Scientist: What are we starting from? The target is a KOW domain-containing protein from Blastocystis hominis: MFLFLVSPGNRADFCHAHERLAVFIGLLQIEKLLKWYYDKMTKFLKAGKVVVILSGKYAGKKAFIVKVNEEGDSKYKFPYAVVCGLKRGPRKVLTSMSEKKVQKRTTMKVFTKVLNLQHFMPTRYNVDFDLADLTKGDMKPEERKEALKKVSKTFQNVYLHQNDITKERHKAGVAYFFKKLSF

The starting minibinder has 65 residues: DPVEDYVNRVVFNVRQFVQGRKGAPSRERLIEMLERAISMQKRSGLYSPEIIEVFEQMLEILKNQ

A model of the two together, with the target as the first chain:
């Protein structure tokens, strides 16, 4: 059995090393607490759950889960989710605006992406968009563009008619999904 | 719900800070955000005591750095 000998340097070196270790341990503890929080939240991941993306190109953007694969597969060897979200959400509209202006302000840029379950944070909100085209398997680039155009139109229609939604959970989720995040 | 929006933004920022990401808030700013988040969590009743305790532990760790 080998013991690690801690070599006492001069007092300044010892103080600096001890302080850096304490900071390191603190950050590791916070990361452990965050992992616990995320693991607790991911137990309820399912299609329709609204999430906030935590890393990558779309960090800080809102999306919803299209499907989850908790075991991974040959293409993605980790637990993943297909998400669909907003690059750019809708702008506010008024009843005095022309139909052309309303259409322009509510045209949205959308995206879809496969993400590791650790790269987003679930919210308590759920949405029920009927986007069957996004549940299909592999899509060619042309098919993907057409699917995203349909998604953009669906989002636009849902946004403009959100007061017609009868399910309160869906209505609240839609309001949250299109809301612009700010501090 | 503005409470959940704020709490989610705080979680996002804590992760950015721990990972050393560019644009993450300072330690002092994050402490302030966590304090506000915990206060909102307690007033709202939307969060279990277990979840609130996790936020309090993160806050205490940051304060003691």
């Amino acid at each position: 059995m080998f013991l690690f000998l801690v070599s006492p340097g001069n007092r300044a070196d010892f103080c600096h090393a001890h302080e850096r270790l304490a900071v390191f341990i603190g950050l590791l503890q916070i990361e452990k607490l965050l992992k616990w929080y995320y693991d607790k939240m991911t137990k309820f991941l399912k299609a329709g759950k609204v999430v906030v993306i935590l890393s990558g190109k779309y960090a800080g953007k809102k999306a919803f889960i299209v499907k989850v694969n908790e075991e991974g597969d040959s293409k993605y060897k980790f637990p993943y989710a297909v998400v669909c979200g907003l690059k750019r959400g809708p702008r506010k509209v008024l009843t005095s605006m022309s139909e052309k202006k309303v259409q322009k302000r509510t045209t949205m840029k959308v995206f879809t992406k496969v993400l590791n379950l650790q790269h987003f944070m679930p919210t308590r909100y759920n949405v029920d968009f009927d986007l069957a085209d996004l549940t299909k398997g592999d899509m060619k680039p042309e098919e993907r563009k057409e699917a995203l155009k349909k998604v953009s139109k669906t989002f636009q229609n849902v946004y403009l008619h959100q007061n017609d939604i009868t399910k309160e959970r869906h209505k609240a989720g839609v309001a949250y999904f299109f809301k612009k995040l700010s501090f | 719900d503005p409470v959940e929006d704020y709490v989610n933004r705080v979680v996002f920022n804590v992760r950015q800070f721990v990972q050393g990401r560019k644009g993450a808030p300072s330690r002092e700013r994050l402490i302030e955000m966590l304090e506000r988040a915990i206060s909102m969590q307690k007033r709202s009743g939307l969060y279990s005591p277990e979840i609130i305790e996790v936020f309090e532990q993160m806050l205490e760790i940051l304060k003691n750095q």

Colleague: The binder's first helix runs from target R124 and Y125, past M121, to a patch around L54. Its third helix lies along a largely hydrophobic target helix bearing I30, L33, L34 and Y37. All structures and outcomes here are computed predictions, untested by experiment. Each variant carries swaps in the binder and is compared with the working design, the best so far.

Scientist: Is the E4→N/R21→Q version a better binder than the start?

Colleague: No, they're predicted to be on par. Neutral asparagine still touches target R124, but gives up glutamate's salt bridge and backbone hydrogen bond there, along with the Y125 contact. Binder R21 only grazes target S55, and glutamine finds no lasting partner. These contacts seem dispensable here.

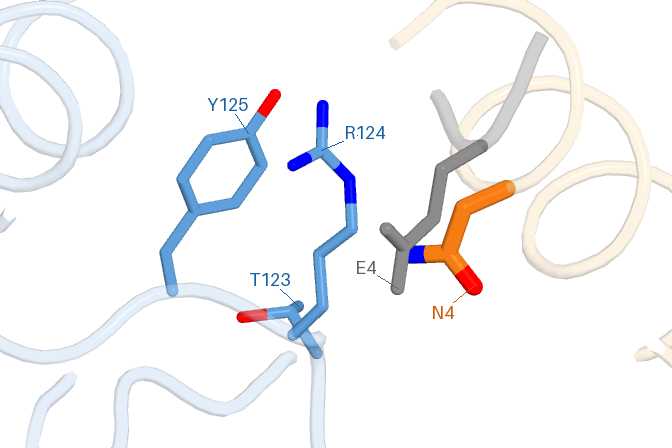
E4→N beside target T123, R124 and Y125, with the old side chain gray, the new one orange and target residues blue. In every panel, a dashed line is a polar contact in that particular model; the description keeps to bonds found in a majority of the models.

Scientist: Does N8→D/F12→M lose or gain affinity?

Colleague: Neither, by prediction. Aspartate is about the size of asparagine and stays against target M121. Binder F12 covers target L54, A59 and G60, whereas methionine keeps only G60. A flexible hydrophobic chain may be an adequate stand-in for the ring.

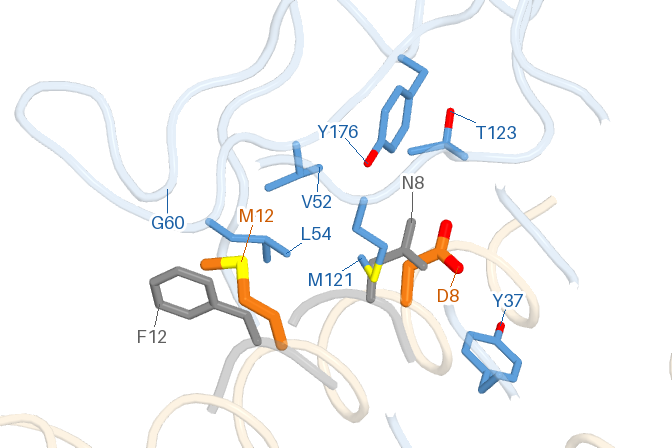
N8→D/F12→M with target L54, G60, M121 and Y176.

Scientist: Any binding penalty or bonus from F12→L/P25→I?

Colleague: Neither is predicted. Leucine retains the ring's hydrophobic contact with target L54 but lets go of A59 and G60. Binder position 25 sits in a loop and makes no consistent target contact with either side chain.

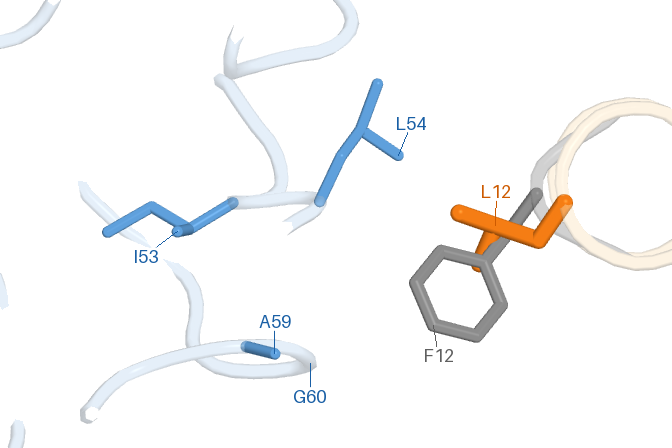
F12→L near target I53, L54, A59 and G60.

Scientist: How would you classify R9→L/M58→Q: affinity-enhancing, affinity-reducing or neutral?

Colleague: Strongly affinity-reducing, as modelled. In the working design, R9 lies against target L181 and F183, and M58 nestles among target I30, L33 and L34. The variant cannot be placed reliably, so its contacts are unknown. Burying a polar amide in that hydrophobic patch is a plausible cost, though the swaps aren't separated.

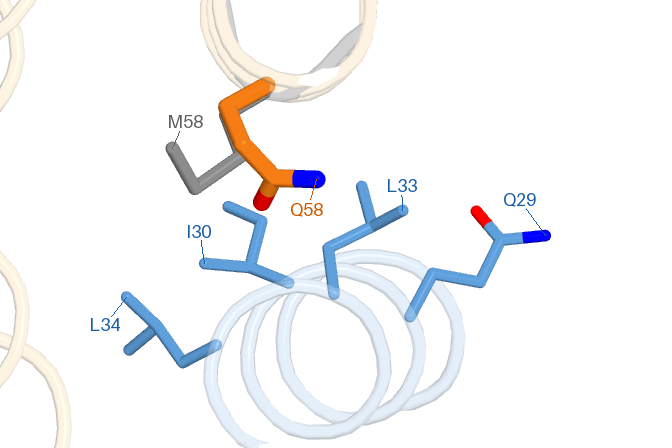
M58→Q, overlaid on the earlier design's pose, with target I30, L33 and L34.

Scientist: Does binding get worse or better with E4→D/N13→D?

Colleague: Most likely neither, the predictions say. The shorter acid at binder position 4 keeps the salt bridge to target R124 and the contact with Y125, losing the hydrogen bond to R124's backbone. Further along the first helix, position 13 gives up only a faint touch on target F183.

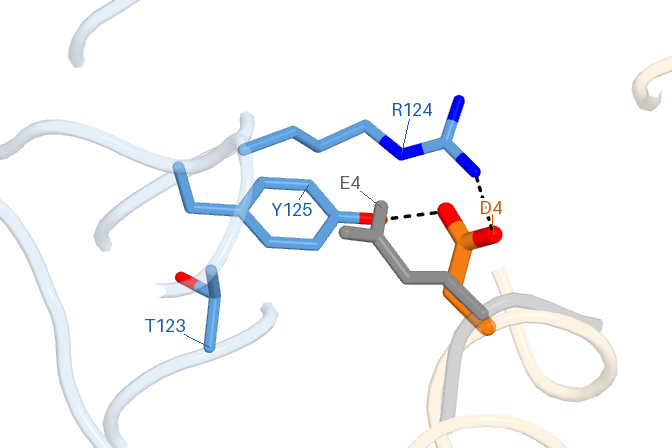
E4→D beside target T123, R124 and Y125.

Scientist: Is N8→E/L62→R a better binder than the working design?

Colleague: No, it's predicted to be far poorer, with no dependable bound arrangement. Beforehand, binder N8 meets target M121 and binder L62 meets target I30. Both swaps put a longer, charged side chain against a hydrophobic partner, so crowding or the cost of shedding water could hurt at either place.

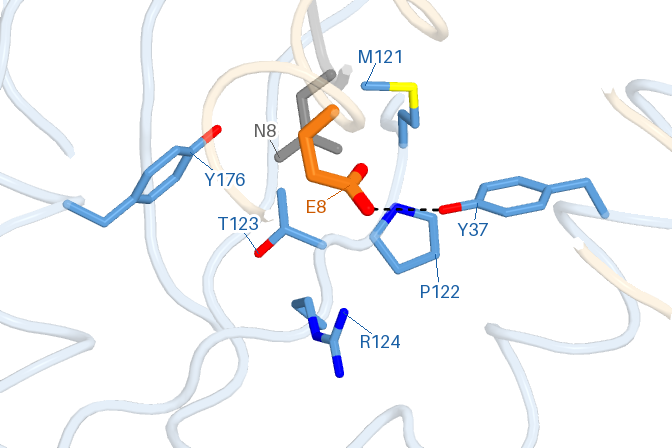
N8→E among target Y37, M121, R124 and Y176.

Scientist: Does R9→K/F55→L gain affinity or lose it?

Colleague: Neither gain nor loss is expected. Lysine preserves the positive charge and the contact with target F183, though not L181. On the binder's third helix, leucine no longer holds target Y37 as F55 does, so that aromatic pairing appears optional.

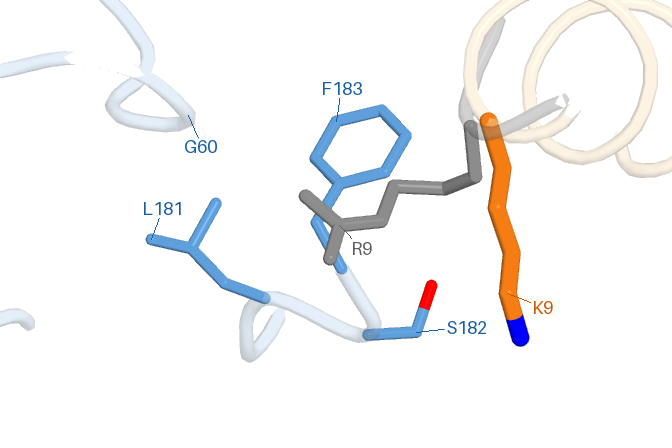
R9→K near target L181, S182 and F183.

Scientist: Is there a penalty or a bonus for R9→Q/K42→R?

Colleague: No predicted penalty, and no bonus either. Glutamine also keeps target F183 and drops L181, suggesting that binder position 9 can do without a positive charge. Position 42, on the second helix, has no stable target contact before or after.

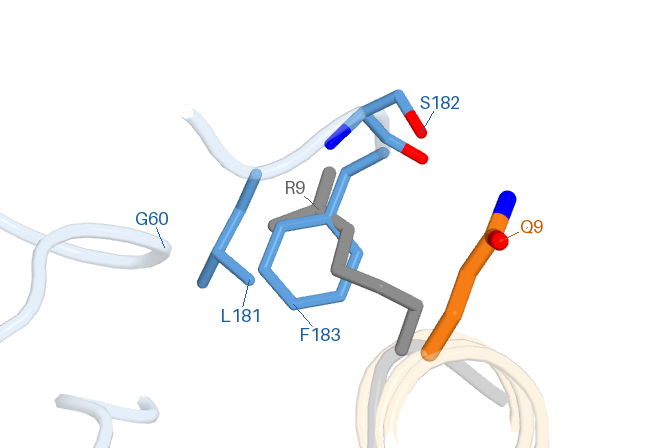
R9→Q near target L181, S182 and F183.

Scientist: Is D1→N/Y6→F enhancing, reducing or neutral for affinity?

Colleague: Neutral, as computed. Binder D1 forms a salt bridge with target R124 and a backbone hydrogen bond with Y125, while asparagine merely brushes both. Chain ends are often mobile, which may make such bonds worth little. Neither ring at binder position 6 engages the target steadily.

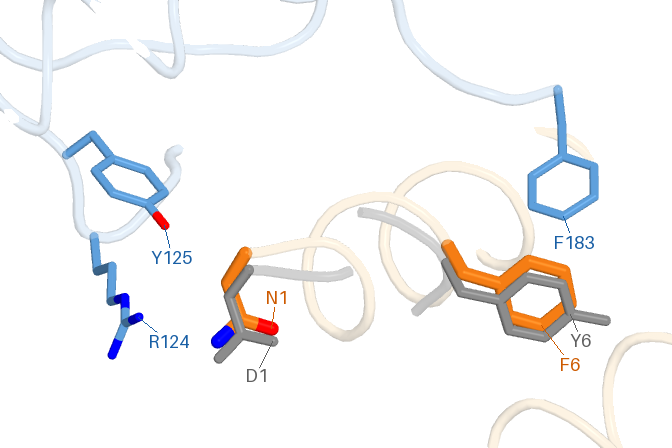
D1→N/Y6→F with target R124, Y125 and F183.

Scientist: With R15→K/F55→N, is binding better or worse?

Colleague: Worse, according to the prediction. Lysine keeps arginine's contacts with target L34, Y38 and L54 but lacks its hydrogen bond to the Q118 backbone. Asparagine loses target Y37, as leucine does in a variant that holds level. Its polarity may suit binder position 55 poorly, but the contacts don't settle the cause.

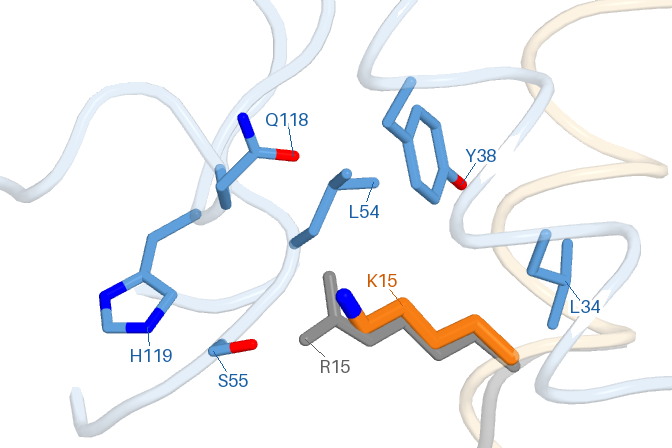
R15→K among target L34, Y38, L54 and Q118.

Scientist: Does D5→I/E50→Y make a better binder?

Colleague: No, a poorer one in the modelling, and its placement is uncertain. Binder D5 normally rests against target Y176, while binder E50 touches target W36 and pairs with K40. Removing two acids may weaken the charge match, but neither swap can be singled out.

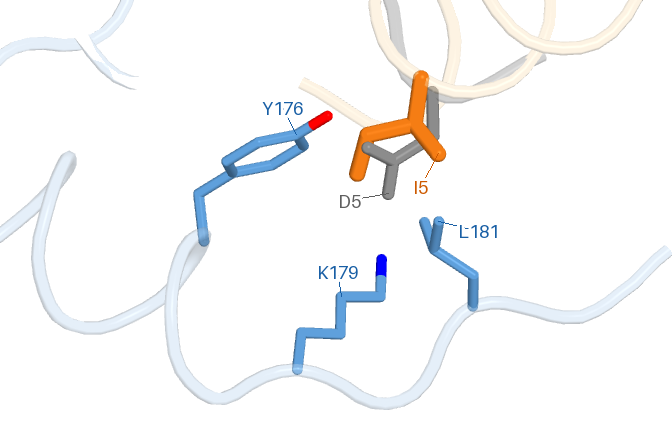
D5→I, overlaid on the earlier design's pose, with target Y176, K179 and L181.

Scientist: Is affinity lost or gained with D5→L/M58→R?

Colleague: A large loss is predicted, and no trustworthy pose emerges. Leucine replaces the acid beside target Y176, and arginine brings a charge to where methionine fits among target I30, L33 and L34. Both variants that make binder position 58 polar fare very badly, which suggests it needs a hydrophobic side chain, although each has a second swap.

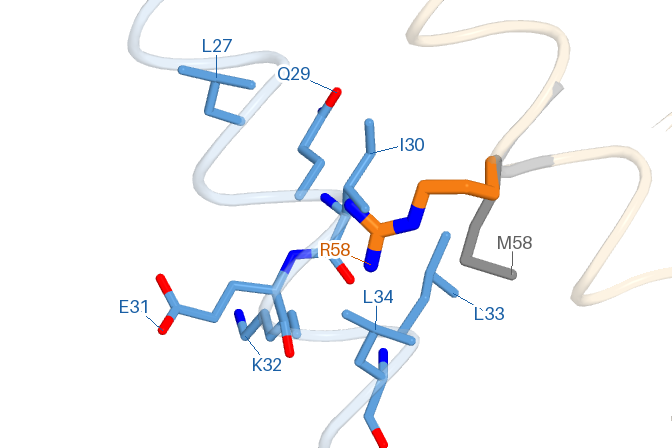
M58→R, overlaid on the earlier design's pose, with target I30, L33 and L34.

Scientist: Any penalty or bonus from R15→H/I51→E?

Colleague: A large predicted bonus, and this becomes the working design. Histidine keeps target L54 but gives up arginine's contacts with L34, Y38 and Q118. Glutamate lies against target Y37, as isoleucine does, and elsewhere binder Q19 gains a hydrogen bond to target E31. These contacts don't readily explain so large a gain. The binder's more negative charge might suit target K40 and R124, but the credit belongs to the pair.

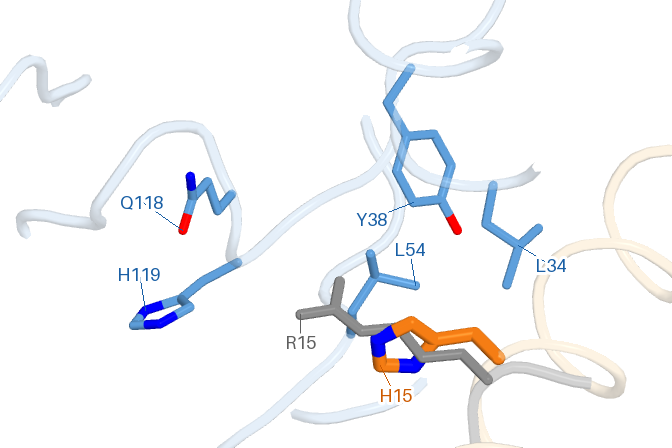
R15→H among target L34, Y38, L54 and Q118.

Scientist: Against that new working design, how would you classify N8→Q/F12→L?

Colleague: Strongly affinity-reducing in the predictions. Here binder N8 touches target M121 and hydrogen-bonds to Y176, whereas the longer glutamine makes only glancing contacts. Leucine leaves target L54, A59 and G60, sitting instead by V52, L181 and F183. Binder Q16 and Q19 lose their hydrogen bonds too. The earlier tolerance of F12→L casts suspicion on glutamine, but that is in a different background.

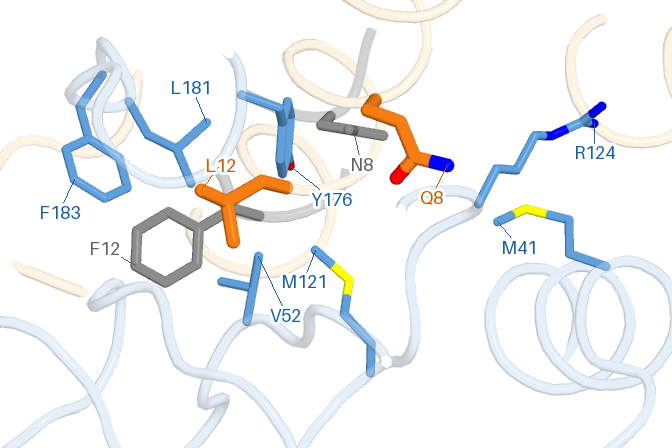
N8→Q/F12→L with target V52, M121, Y176, L181 and F183.

Scientist: Does binding get worse or better with F12→K/H15→Q?

Colleague: Much worse is the expectation. Lysine only skims target L54, where the ring covers L54, A59, G60 and F183. Glutamine trades target L54 for packing and a hydrogen bond with Y38. Several polar contacts rearrange elsewhere, but a likely cost is replacing a ring with a charge on a nonpolar surface.

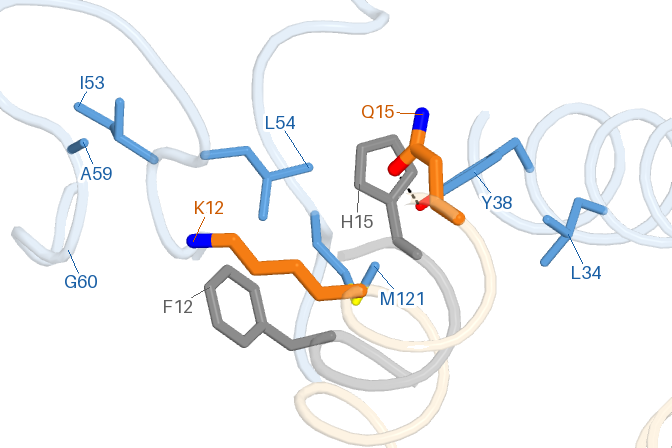
F12→K/H15→Q with target Y38, L54, A59 and G60.

Scientist: Is the E4→Y/Q19→K version a better binder?

Colleague: Yes, it's predicted to be better, and both swaps join the working design. Tyrosine gives up the salt bridge to target R124 and a hydrogen bond to Y125, but lies against both and hydrogen-bonds to R124. Lysine turns glutamine's hydrogen bond with target E31 into a salt bridge. Binder F12 also reaches target V52, and binder R21 bonds to the target's L54 backbone. The new ring, the new charge pair or both could be responsible.

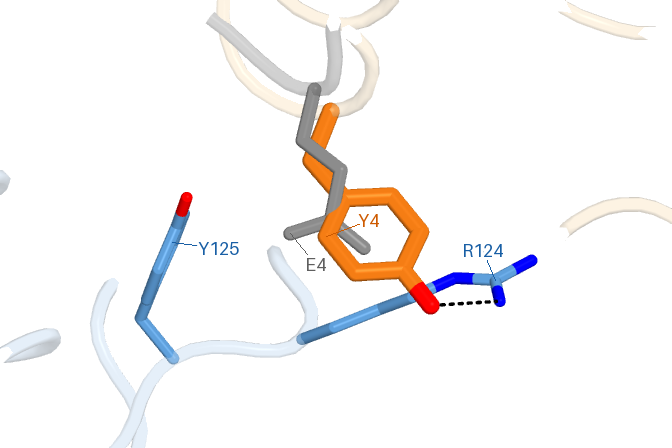
E4→Y beside target R124 and Y125.

Scientist: Does R9→E/V11→A lose or gain affinity from there?

Colleague: It loses affinity, as modelled. Glutamate keeps target F183 and a hydrogen bond with S182, but not arginine's packing against L181 and S182. Binder V11 fits among target Y37, Y38 and M121, while alanine reaches only Y38 and may leave a gap.

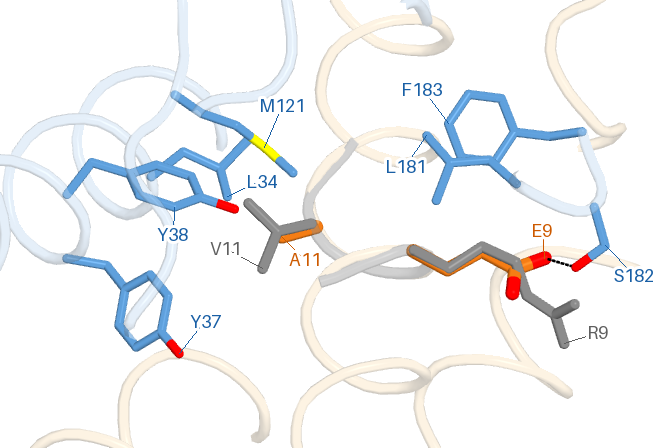
R9→E/V11→A with target Y37, Y38, M121, S182 and F183.

Scientist: Does R9→E/V54→G bring a penalty or a bonus?

Colleague: Neither is predicted, so the working design stays. Glutamate again meets target S182 and F183. Binder V54 rests on target L33 and W36, and glycine scarcely reaches L33. Since R9→E appears in both variants, V11→A is the likelier cause of the previous loss.

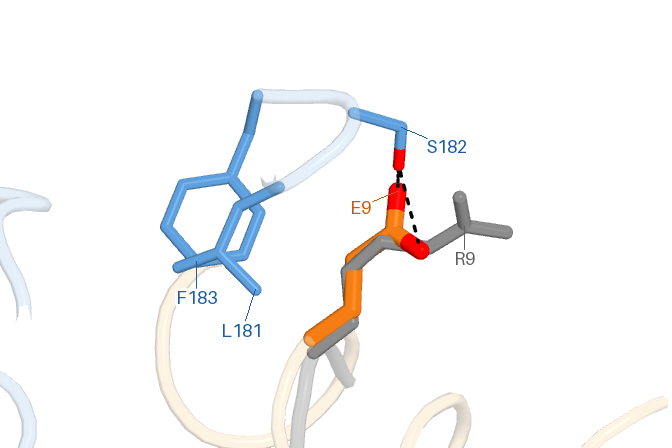
R9→E near target L181, S182 and F183.

Scientist: Which design is best overall?

Colleague: The one carrying E4→Y/R15→H/Q19→K/I51→E, predicted to bind far better than the start: DPVYDYVNRVVFNVHQFVKGRKGAPSRERLIEMLERAISMQKRSGLYSPEEIEVFEQMLEILKNQ

In its confidently modelled interface, binder H15 hydrogen-bonds to target Y38, and binder E51 forms a salt bridge with target R124.

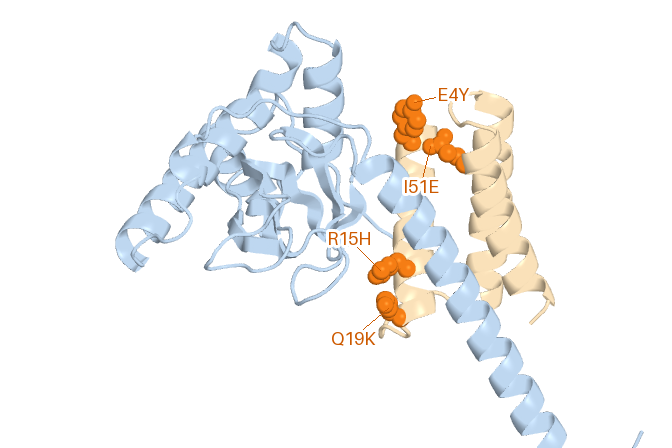
The whole final complex, with the target pale blue, the binder pale orange and side chains that differ from the start as orange spheres.

Scientist: So what does this target want from a binder?

Colleague: The predictions favor a hydrophobic center, with binder M58 among target I30, L33 and L34, and binder L62 on target I30. On the first helix, they favor V11 against target Y37, Y38 and M121, and an aromatic F12 over the target's L54 patch. Binder position 8 seems to want a short polar side chain, since aspartate is tolerated while glutamate and glutamine both appear in large losses.

Around that center, they favor binder H15 together with E51, and Y4 beside target R124 together with K19 facing target E31. Binder positions 1, 9 and 54 look forgiving. They argue against charged or polar side chains at 12, 58 and 62, shrinking 11, pairing lysine at 15 with asparagine at 55, and removing the acids at 5 and 50 together. Because every variant carries two swaps, each single-position preference remains an inference.